Researcher: The target is an ATP-binding cassette domain-containing protein from Coprobacillaceae.

Target sequence: MIVNSLVSFLFQNYALIDNYTVEKNLQLILDKHDDKRIDDVLDLLHIKDLKSQCVYTLSGGQQQRVALARALLHDTDIMLCDEPTGNLDEHNRDIIIAILKKWMKENKIIIMVTHDLELAKQCDVQLDLNTLS

Starting minibinder: MAEDMTPKEFLQKLVEVAQGKAKLSIPRLFFPDGKLRRAEIWKDEDGELQVLVSDPDGPPVNDALAEEFARFLRRAIDSGTFNVMQKN

Modelled complex:
Amino acid sequence: MIVNSLVSFLFQNYALIDNYTVEKNLQLILDKHDDKRIDDVLDLLHIKDLKSQCVYTLSGGQQQRVALARALLHDTDIMLCDEPTGNLDEHNRDIIIAILKKWMKENKIIIMVTHDLELAKQCDVQLDLNTLS
Amino acid sequence: MAEDMTPKEFLQKLVEVAQGKAKLSIPRLFFPDGKLRRAEIWKDEDGELQVLVSDPDGPPVNDALAEEFARFLRRAIDSGTFNVMQKN
Repeated sequence: MIVNSLVSFLFQNYALIDNYTVEKNLQLILDKHDDKRIDDVLDLLHIKDLKSQCVYTLSGGQQQRVALARALLHDTDIMLCDEPTGNLDEHNRDIIIAILKKWMKENKIIIMVTHDLELAKQCDVQLDLNTLS
Repeated sequence: MAEDMTPKEFLQKLVEVAQGKAKLSIPRLFFPDGKLRRAEIWKDEDGELQVLVSDPDGPPVNDALAEEFARFLRRAIDSGTFNVMQKN
């Protein structure tokens, strides 16, 4: 049987706690303390140097990376993403795309809604539900 | 354990919901605030997408994140297109 039945939902940087540090925001969603997992995910997202900073001091792109780090810590096989590159500039968008591709492993799937044509081009399948009838 | 789905089975069931042919239950859904919830998704007899989000042991939840999740699904299913990223 497939081990992980958990689904995660990513919606921008919603519910980050502004006056908590990056580290504290990530630790809150873990059942037990895990500095290594936090360090590993922050390294993946190129924001490990922000670990001890409060979220309100971060740019929107940095906050989006923290939100993505939080989603990745759940380590689910299925991720639902609502506009994961949102209003990010081209540089931050390319970083997010690269991270999502690196996160993809056997038996993982990301299902998303996006208006970002560059992100949509990176998707393997575009299911047109209107033509499935 | 008895409610586990593979990613492939999940995608297939979501397509069936969009076609009005099935109900999808997501027993363990992590929201961005770290809370674990249940979701049930189906089309009613009028073809309208229904989304019910609940605490694991409790009543329906209508907070801002539950509302965003329902909006996400309605946009995806009503627009008729999912963008899917998967290995191979």

Modeller: All structures and effects on binding here are computed predictions, not laboratory measurements.

Researcher: What happens with L to F at binder position 65, F to Y at 82 and N to E at 83?

Modeller: Binder L65 touches target Y14, while F82 and N83 pair backbones with target L127 and M112. Predicted binding is weaker. Y82 loses its pairing and its contact with target I111, suggesting that a hydroxyl suits this greasy patch poorly.

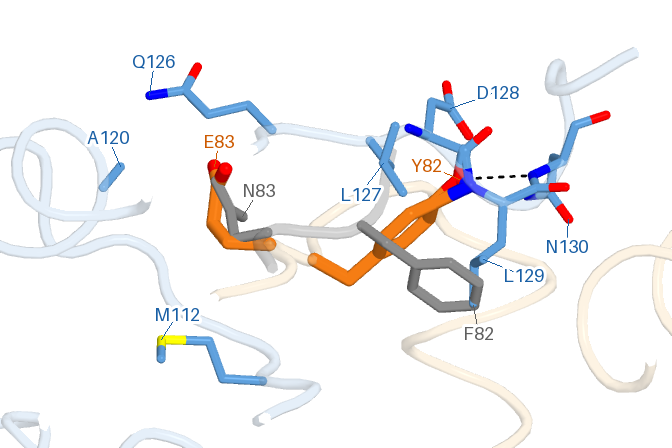
Positions 82 (F to Y) and 83 (N to E) are shown near target M112 and L127, with old side chains gray, new ones orange and target residues blue. The close-ups each come from a single predicted structure, whose polar contacts are dashed; the text counts only contacts that most of the models share.

Researcher: From the starting design again, what about L to M at 65, E to V at 68 and G to F at 80?

Modeller: Binder E68 lies against target F11, and G80 pairs backbones with target L129. The modelled interface deteriorates. F80 keeps that bond and adds packing, while V68 removes a charge near target D82, so the contacts offer no clear explanation.

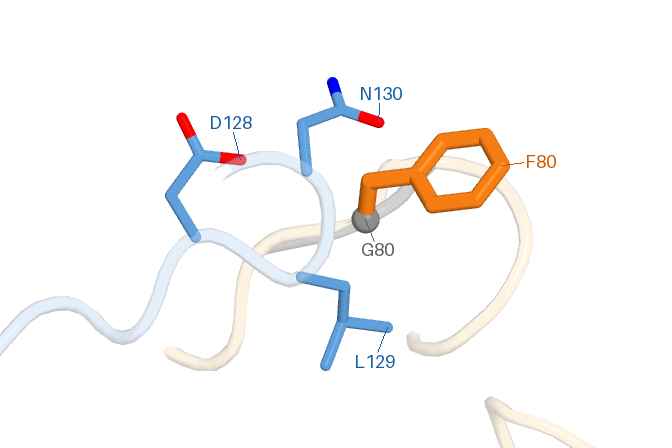
G to F at 80 is shown beside target L129 and N130.

Researcher: And S to E at 79, F to Y at 82, V to K at 84 and K to E at 87?

Modeller: Binder V84 nestles against target I109, V125 and L127, and K87 touches target K105. This set comes out behind in the prediction. The binder shifts, and both Y82 and K84 lose their backbone pairing. Lysine probably fits valine's hydrophobic site badly.

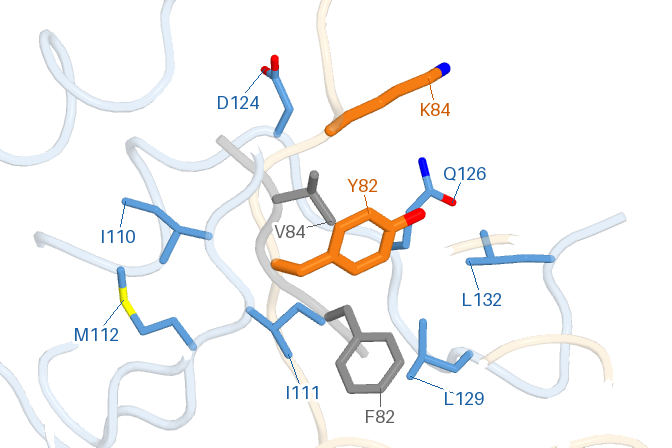
F to Y at 82 and V to K at 84 appear near target I111 and D124, with the old binder overlaid on the new pose.

Researcher: Suppose we change G to I at 80, F to L at 82 and M to W at 85?

Modeller: Binder M85 rests among target L100, M104 and M112. These mutations are predicted to diminish binding. W85 reaches more residues, but I80 loses its bond to target L129 and binder V84 slips off target V125. The added bulk may disturb the strand's fit.

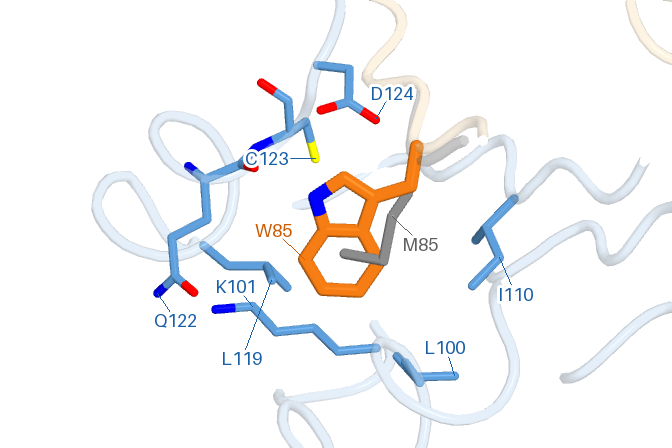
M to W at 85 is shown near target L100, L119 and Q122.

Researcher: What of F to E at 30, N to F at 83 and M to A at 85?

Modeller: Binder F30 touches target L6, S8 and H74, and N83 touches target M112 and C123. The prediction puts this ahead, making it the working design. E30 hydrogen-bonds to target S5 and H74, F83 extends to target T114, A120 and Q126, and A85 keeps its backbone bond to target I110. The ring plausibly covers this largely nonpolar surface better, though no mutation is isolated.

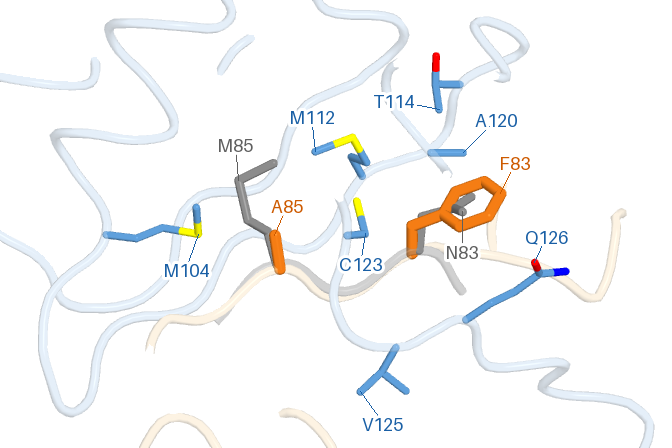
N to F at 83 and M to A at 85 are shown near target M104, M112 and A120.

Researcher: Building on that, what about E to Y at 68, R to Q at 71, A to Y at 85 and K to L at 87?

Modeller: Binder E68 and R71 now hydrogen-bond to target N13 and Q12, while A85 and K87 touch target M104. Predicted binding is much weaker. Both hydrogen bonds vanish, and Y85's extra packing apparently cannot compensate.

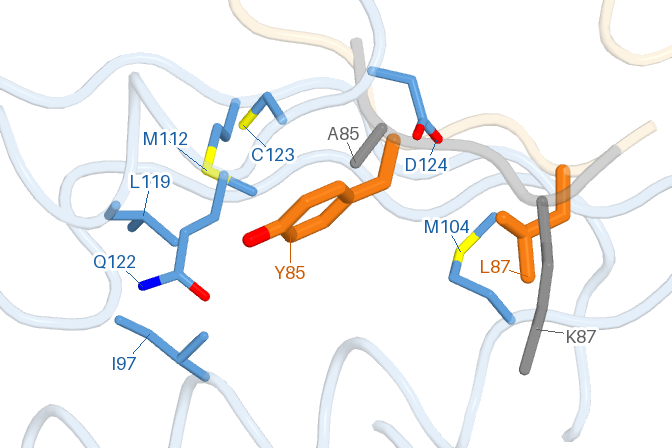
A to Y at 85 and K to L at 87 are shown near target M104 and Q122.

Researcher: How do D to E at 4, F to I at 10 and A to R at 18 fare?

Modeller: Binder F10 spans target L6, V7, I78 and I111, and A18 touches target L129. The modelled interface deteriorates sharply. I10 reaches only target I78, and E4 approaches the like-charged target D77. These likely outweigh R18's new hydrogen bond to target N130.

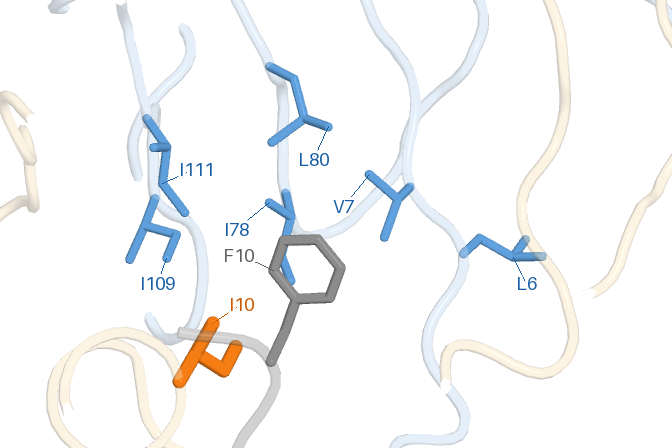
F to I at 10 is shown among target L6, V7, I78 and I111.

Researcher: What if L goes to Y at 29, G to Q at 80 and F to K at 83?

Modeller: Binder L29 touches target F9, and F83 covers the surface around target M112. This variant is predicted to bind far more weakly. Backbone bonds at 80 and 83 survive, but K83 misses target T114. A flexible, charged chain may replace the ring poorly.

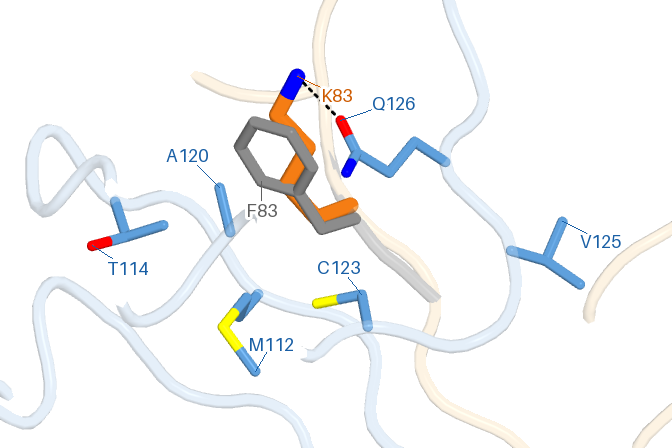
F to K at 83 is shown near target M112, T114 and A120.

Researcher: Take Q to Y at 19, K to H at 21, E to F at 68 and F to Y at 72.

Modeller: Binder Q19 bonds to target L132's backbone, and F72 sits against target L80, I111 and V113. The set falls well behind in the prediction. Y19 and Y72 add hydrogen bonds, but F68 loses its bond to target N13, and binder R75 its bond to target Q12. That polar loop may need polar partners.

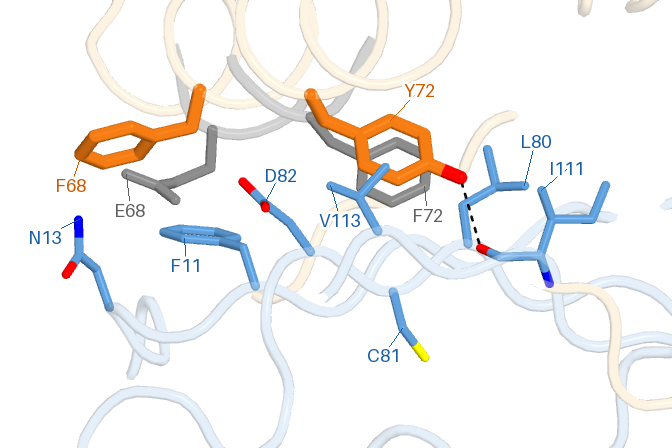
E to F at 68 and F to Y at 72 are shown near target N13, L80 and I111.

Researcher: What comes of M to L at 5, E to Q at 30, F to M at 82 and A to M at 85?

Modeller: Binder E30 bonds to target H74, and F82 lies on target I111, L127 and L129. Predicted binding is about unchanged, so the working design stays. Q30 and M82 preserve those contacts, suggesting both are workable substitutes. M85 regains packing on target L100 without a net benefit.

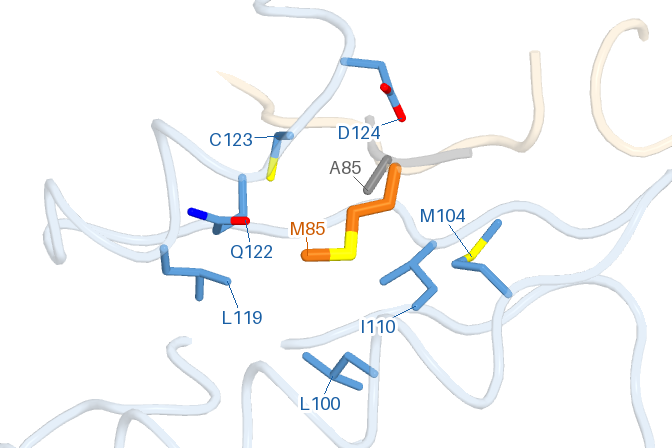
A to M at 85 is shown near target L100, M104 and Q122.

Researcher: And I to W at 77, G to R at 80, F to L at 82 and F to Q at 83?

Modeller: Binder I77, G80 and F82 all meet target L129. The mutations are predicted to diminish binding greatly. R80 gains a salt bridge to target D128, but it and W77 leave L129, and Q83 loses target T114 and A120. New polar bonds seem a poor trade for that coverage.

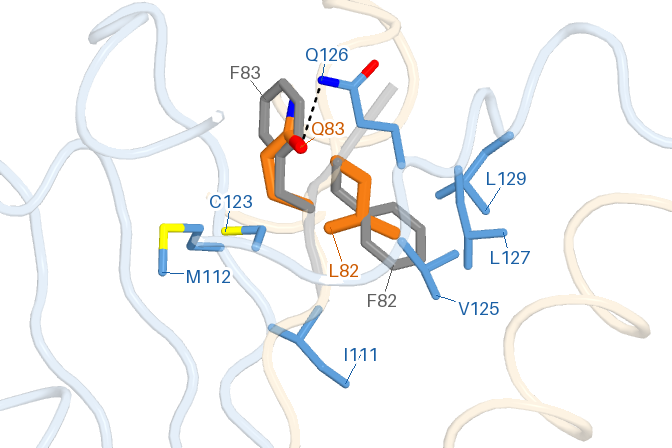
F to L at 82 and F to Q at 83 are shown near target M112, Q126 and L129.

Researcher: Consider P to Y at 32, R to L at 71, G to H at 80 and F to Y at 82.

Modeller: Binder P32 touches target F9, F11 and R70, and R71 bonds to target Q12. Predicted binding is far weaker. Y32 leaves target F9, L71 loses the Q12 bond, H80 stops pairing with target L129, and Y82 again misses target I111. The losses probably add up.

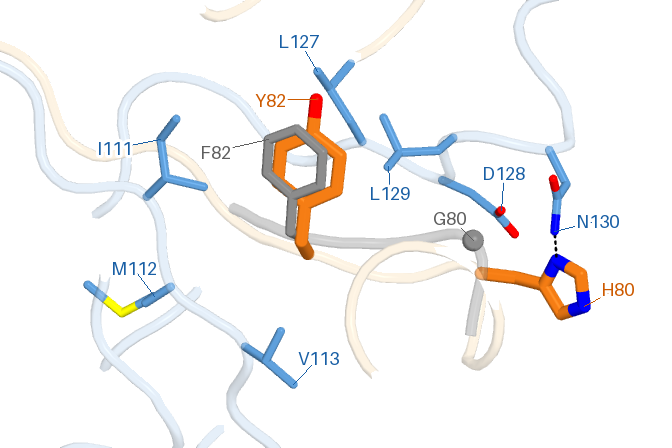
G to H at 80 and F to Y at 82 are shown near target I111, D128 and L129.

Researcher: How about G to D at 80, Q to Y at 86 and K to R at 87?

Modeller: Binder Q86's backbone bonds to target D124, and K87 touches target M104. The prediction comes out roughly level, and nothing is carried forward. Y86 adds packing on target I109 and V125, while D80 gives up the bond to target L129, which therefore seems dispensable in this combination.

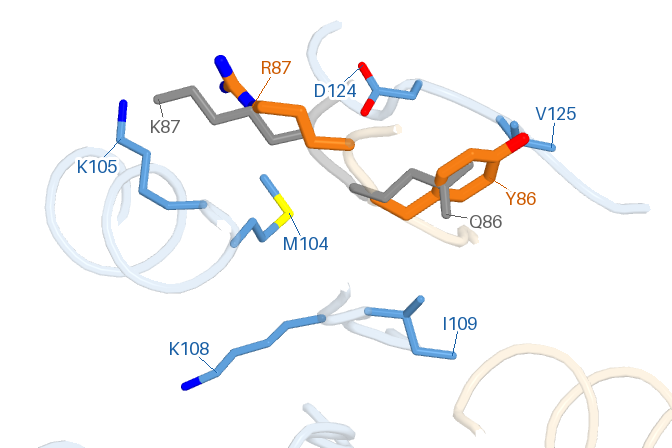
Q to Y at 86 and K to R at 87 are shown near target M104, I109 and V125.

Researcher: What follows from F to A at 72, I to L at 77, F to W at 83 and A to V at 85?

Modeller: Binder F72 covers target L80, I111 and V113, and I77 touches target L129. The modelled interface deteriorates. A72 abandons all three partners, L77 only grazes L129, and W83 misses target T114. Lost hydrophobic packing is the likely cost.

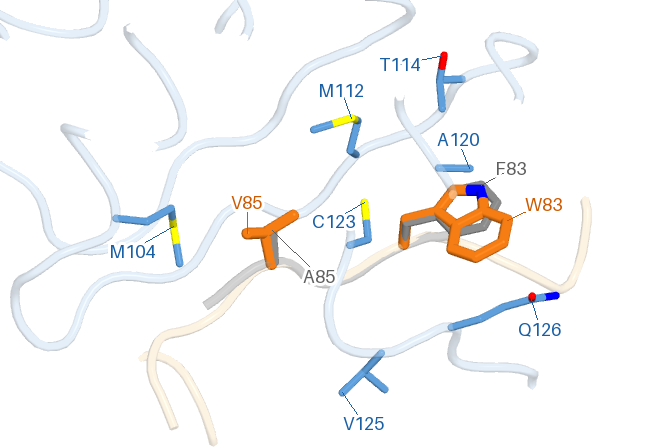
F to W at 83 and A to V at 85 are shown near target M104, M112 and T114.

Researcher: Suppose G goes to L at 34, F to L at 72, R to L at 75 and F to I at 82?

Modeller: Binder R75 forms salt bridges with target D82 and E83, near F72's hydrophobic patch. The result is predicted to bind much more weakly. L75 cannot pair with those acids, L72 loses target L80 and I111, and I82 stops packing on target L127. Charge pairing and packing probably both matter.

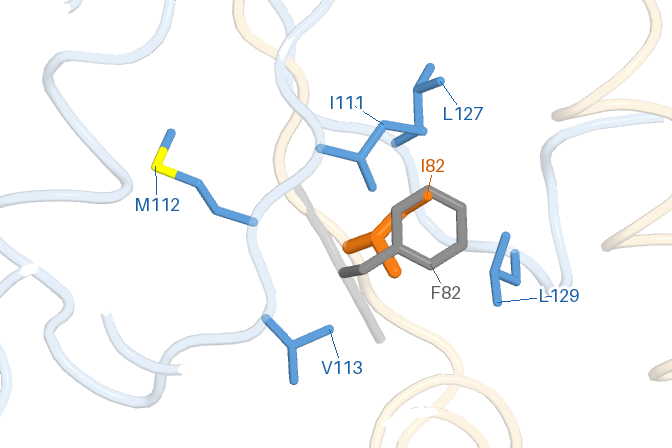
F to I at 82 is shown near target I111, L127 and L129.

Researcher: And M to L at 5, V to I at 15, K to R at 21 and L to F at 65?

Modeller: Binder M5 touches target L6, V15 touches target L129 and L132, and L65 touches target F11 and A15. Predicted binding is stronger, and this becomes the working design. I15 moves onto target L127, F65 keeps only target A15, and L5 and R21 make little or no contact. These contacts leave the gain unexplained.

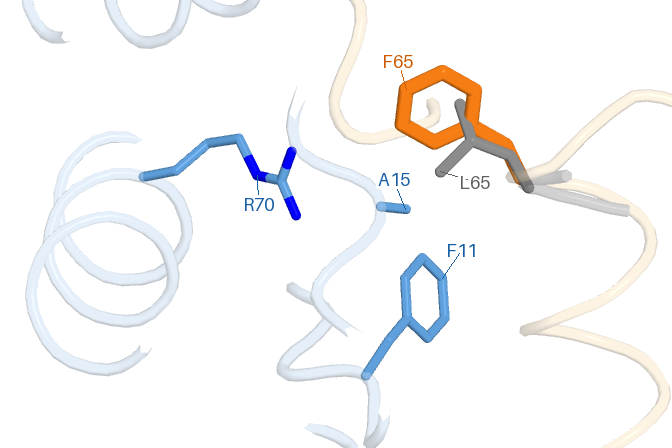
L to F at 65 is shown near target F11, A15 and R70.

Researcher: From there, what about F to Y at 10, F to G at 69, G to K at 80 and F to V at 83?

Modeller: Binder F10, F69 and F83 rest on target I78, F9 and M112, respectively. This step lands far behind in the prediction, with no reliable binding arrangement emerging. Changing three packing rings together may remove too much support.

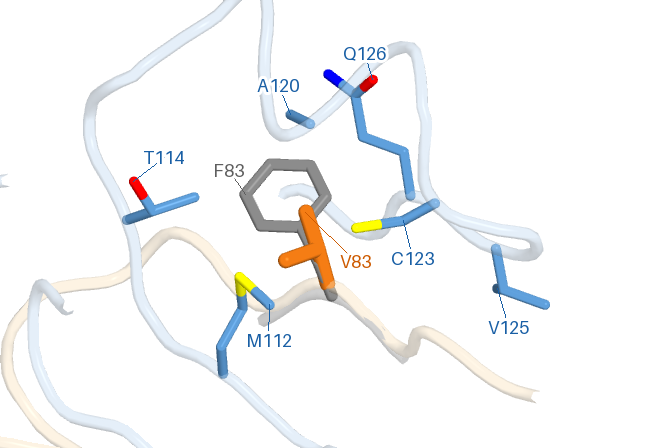
F to V at 83 is shown near target M112, T114 and A120.

Researcher: Which design is best overall?

Modeller: It carries E30, F83 and A85 from the fifth step, with L5, I15, R21 and F65 from the sixteenth: MAEDLTPKEFLQKLIEVAQGRAKLSIPRLEFPDGKLRRAEIWKDEDGELQVLVSDPDGPPVNDAFAEEFARFLRRAIDSGTFFVAQKN

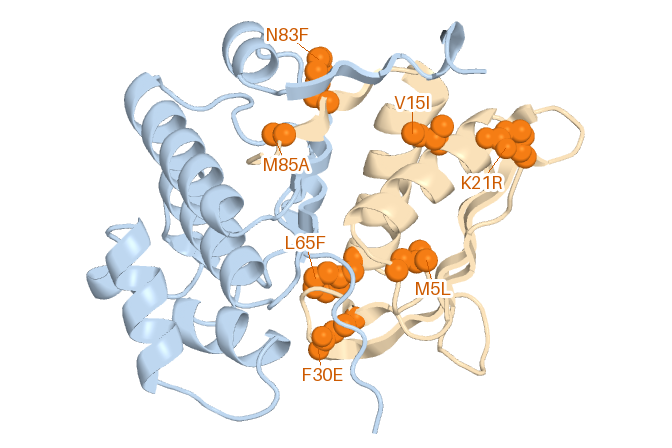
The final complex shows the target in pale blue and the binder in pale orange, with changed side chains as orange spheres.

Researcher: What does this target want from a binder?

Modeller: The predictions favor a strand at binder positions 82 to 85 that pairs backbones with target I110, M112, D124, V125 and L127. Its preferred side chains are phenylalanine or perhaps methionine at 82, phenylalanine at 83, valine at 84, and alanine or methionine at 85. Phenylalanines at binder positions 10, 69 and 72 cover the hydrophobic surface around target I78, F9 and L80. Polar partners suit the edges: binder E30 or Q30 for target H74, E68 for target N13, and R75 for target Q12 and D82.

The predictions argue against shrinking the packing rings, tyrosine at 82, lysine at 84, large side chains at 80, and hydrophobic replacements at 68 or 75. Because mutations come in groups, each of these preferences is an inference.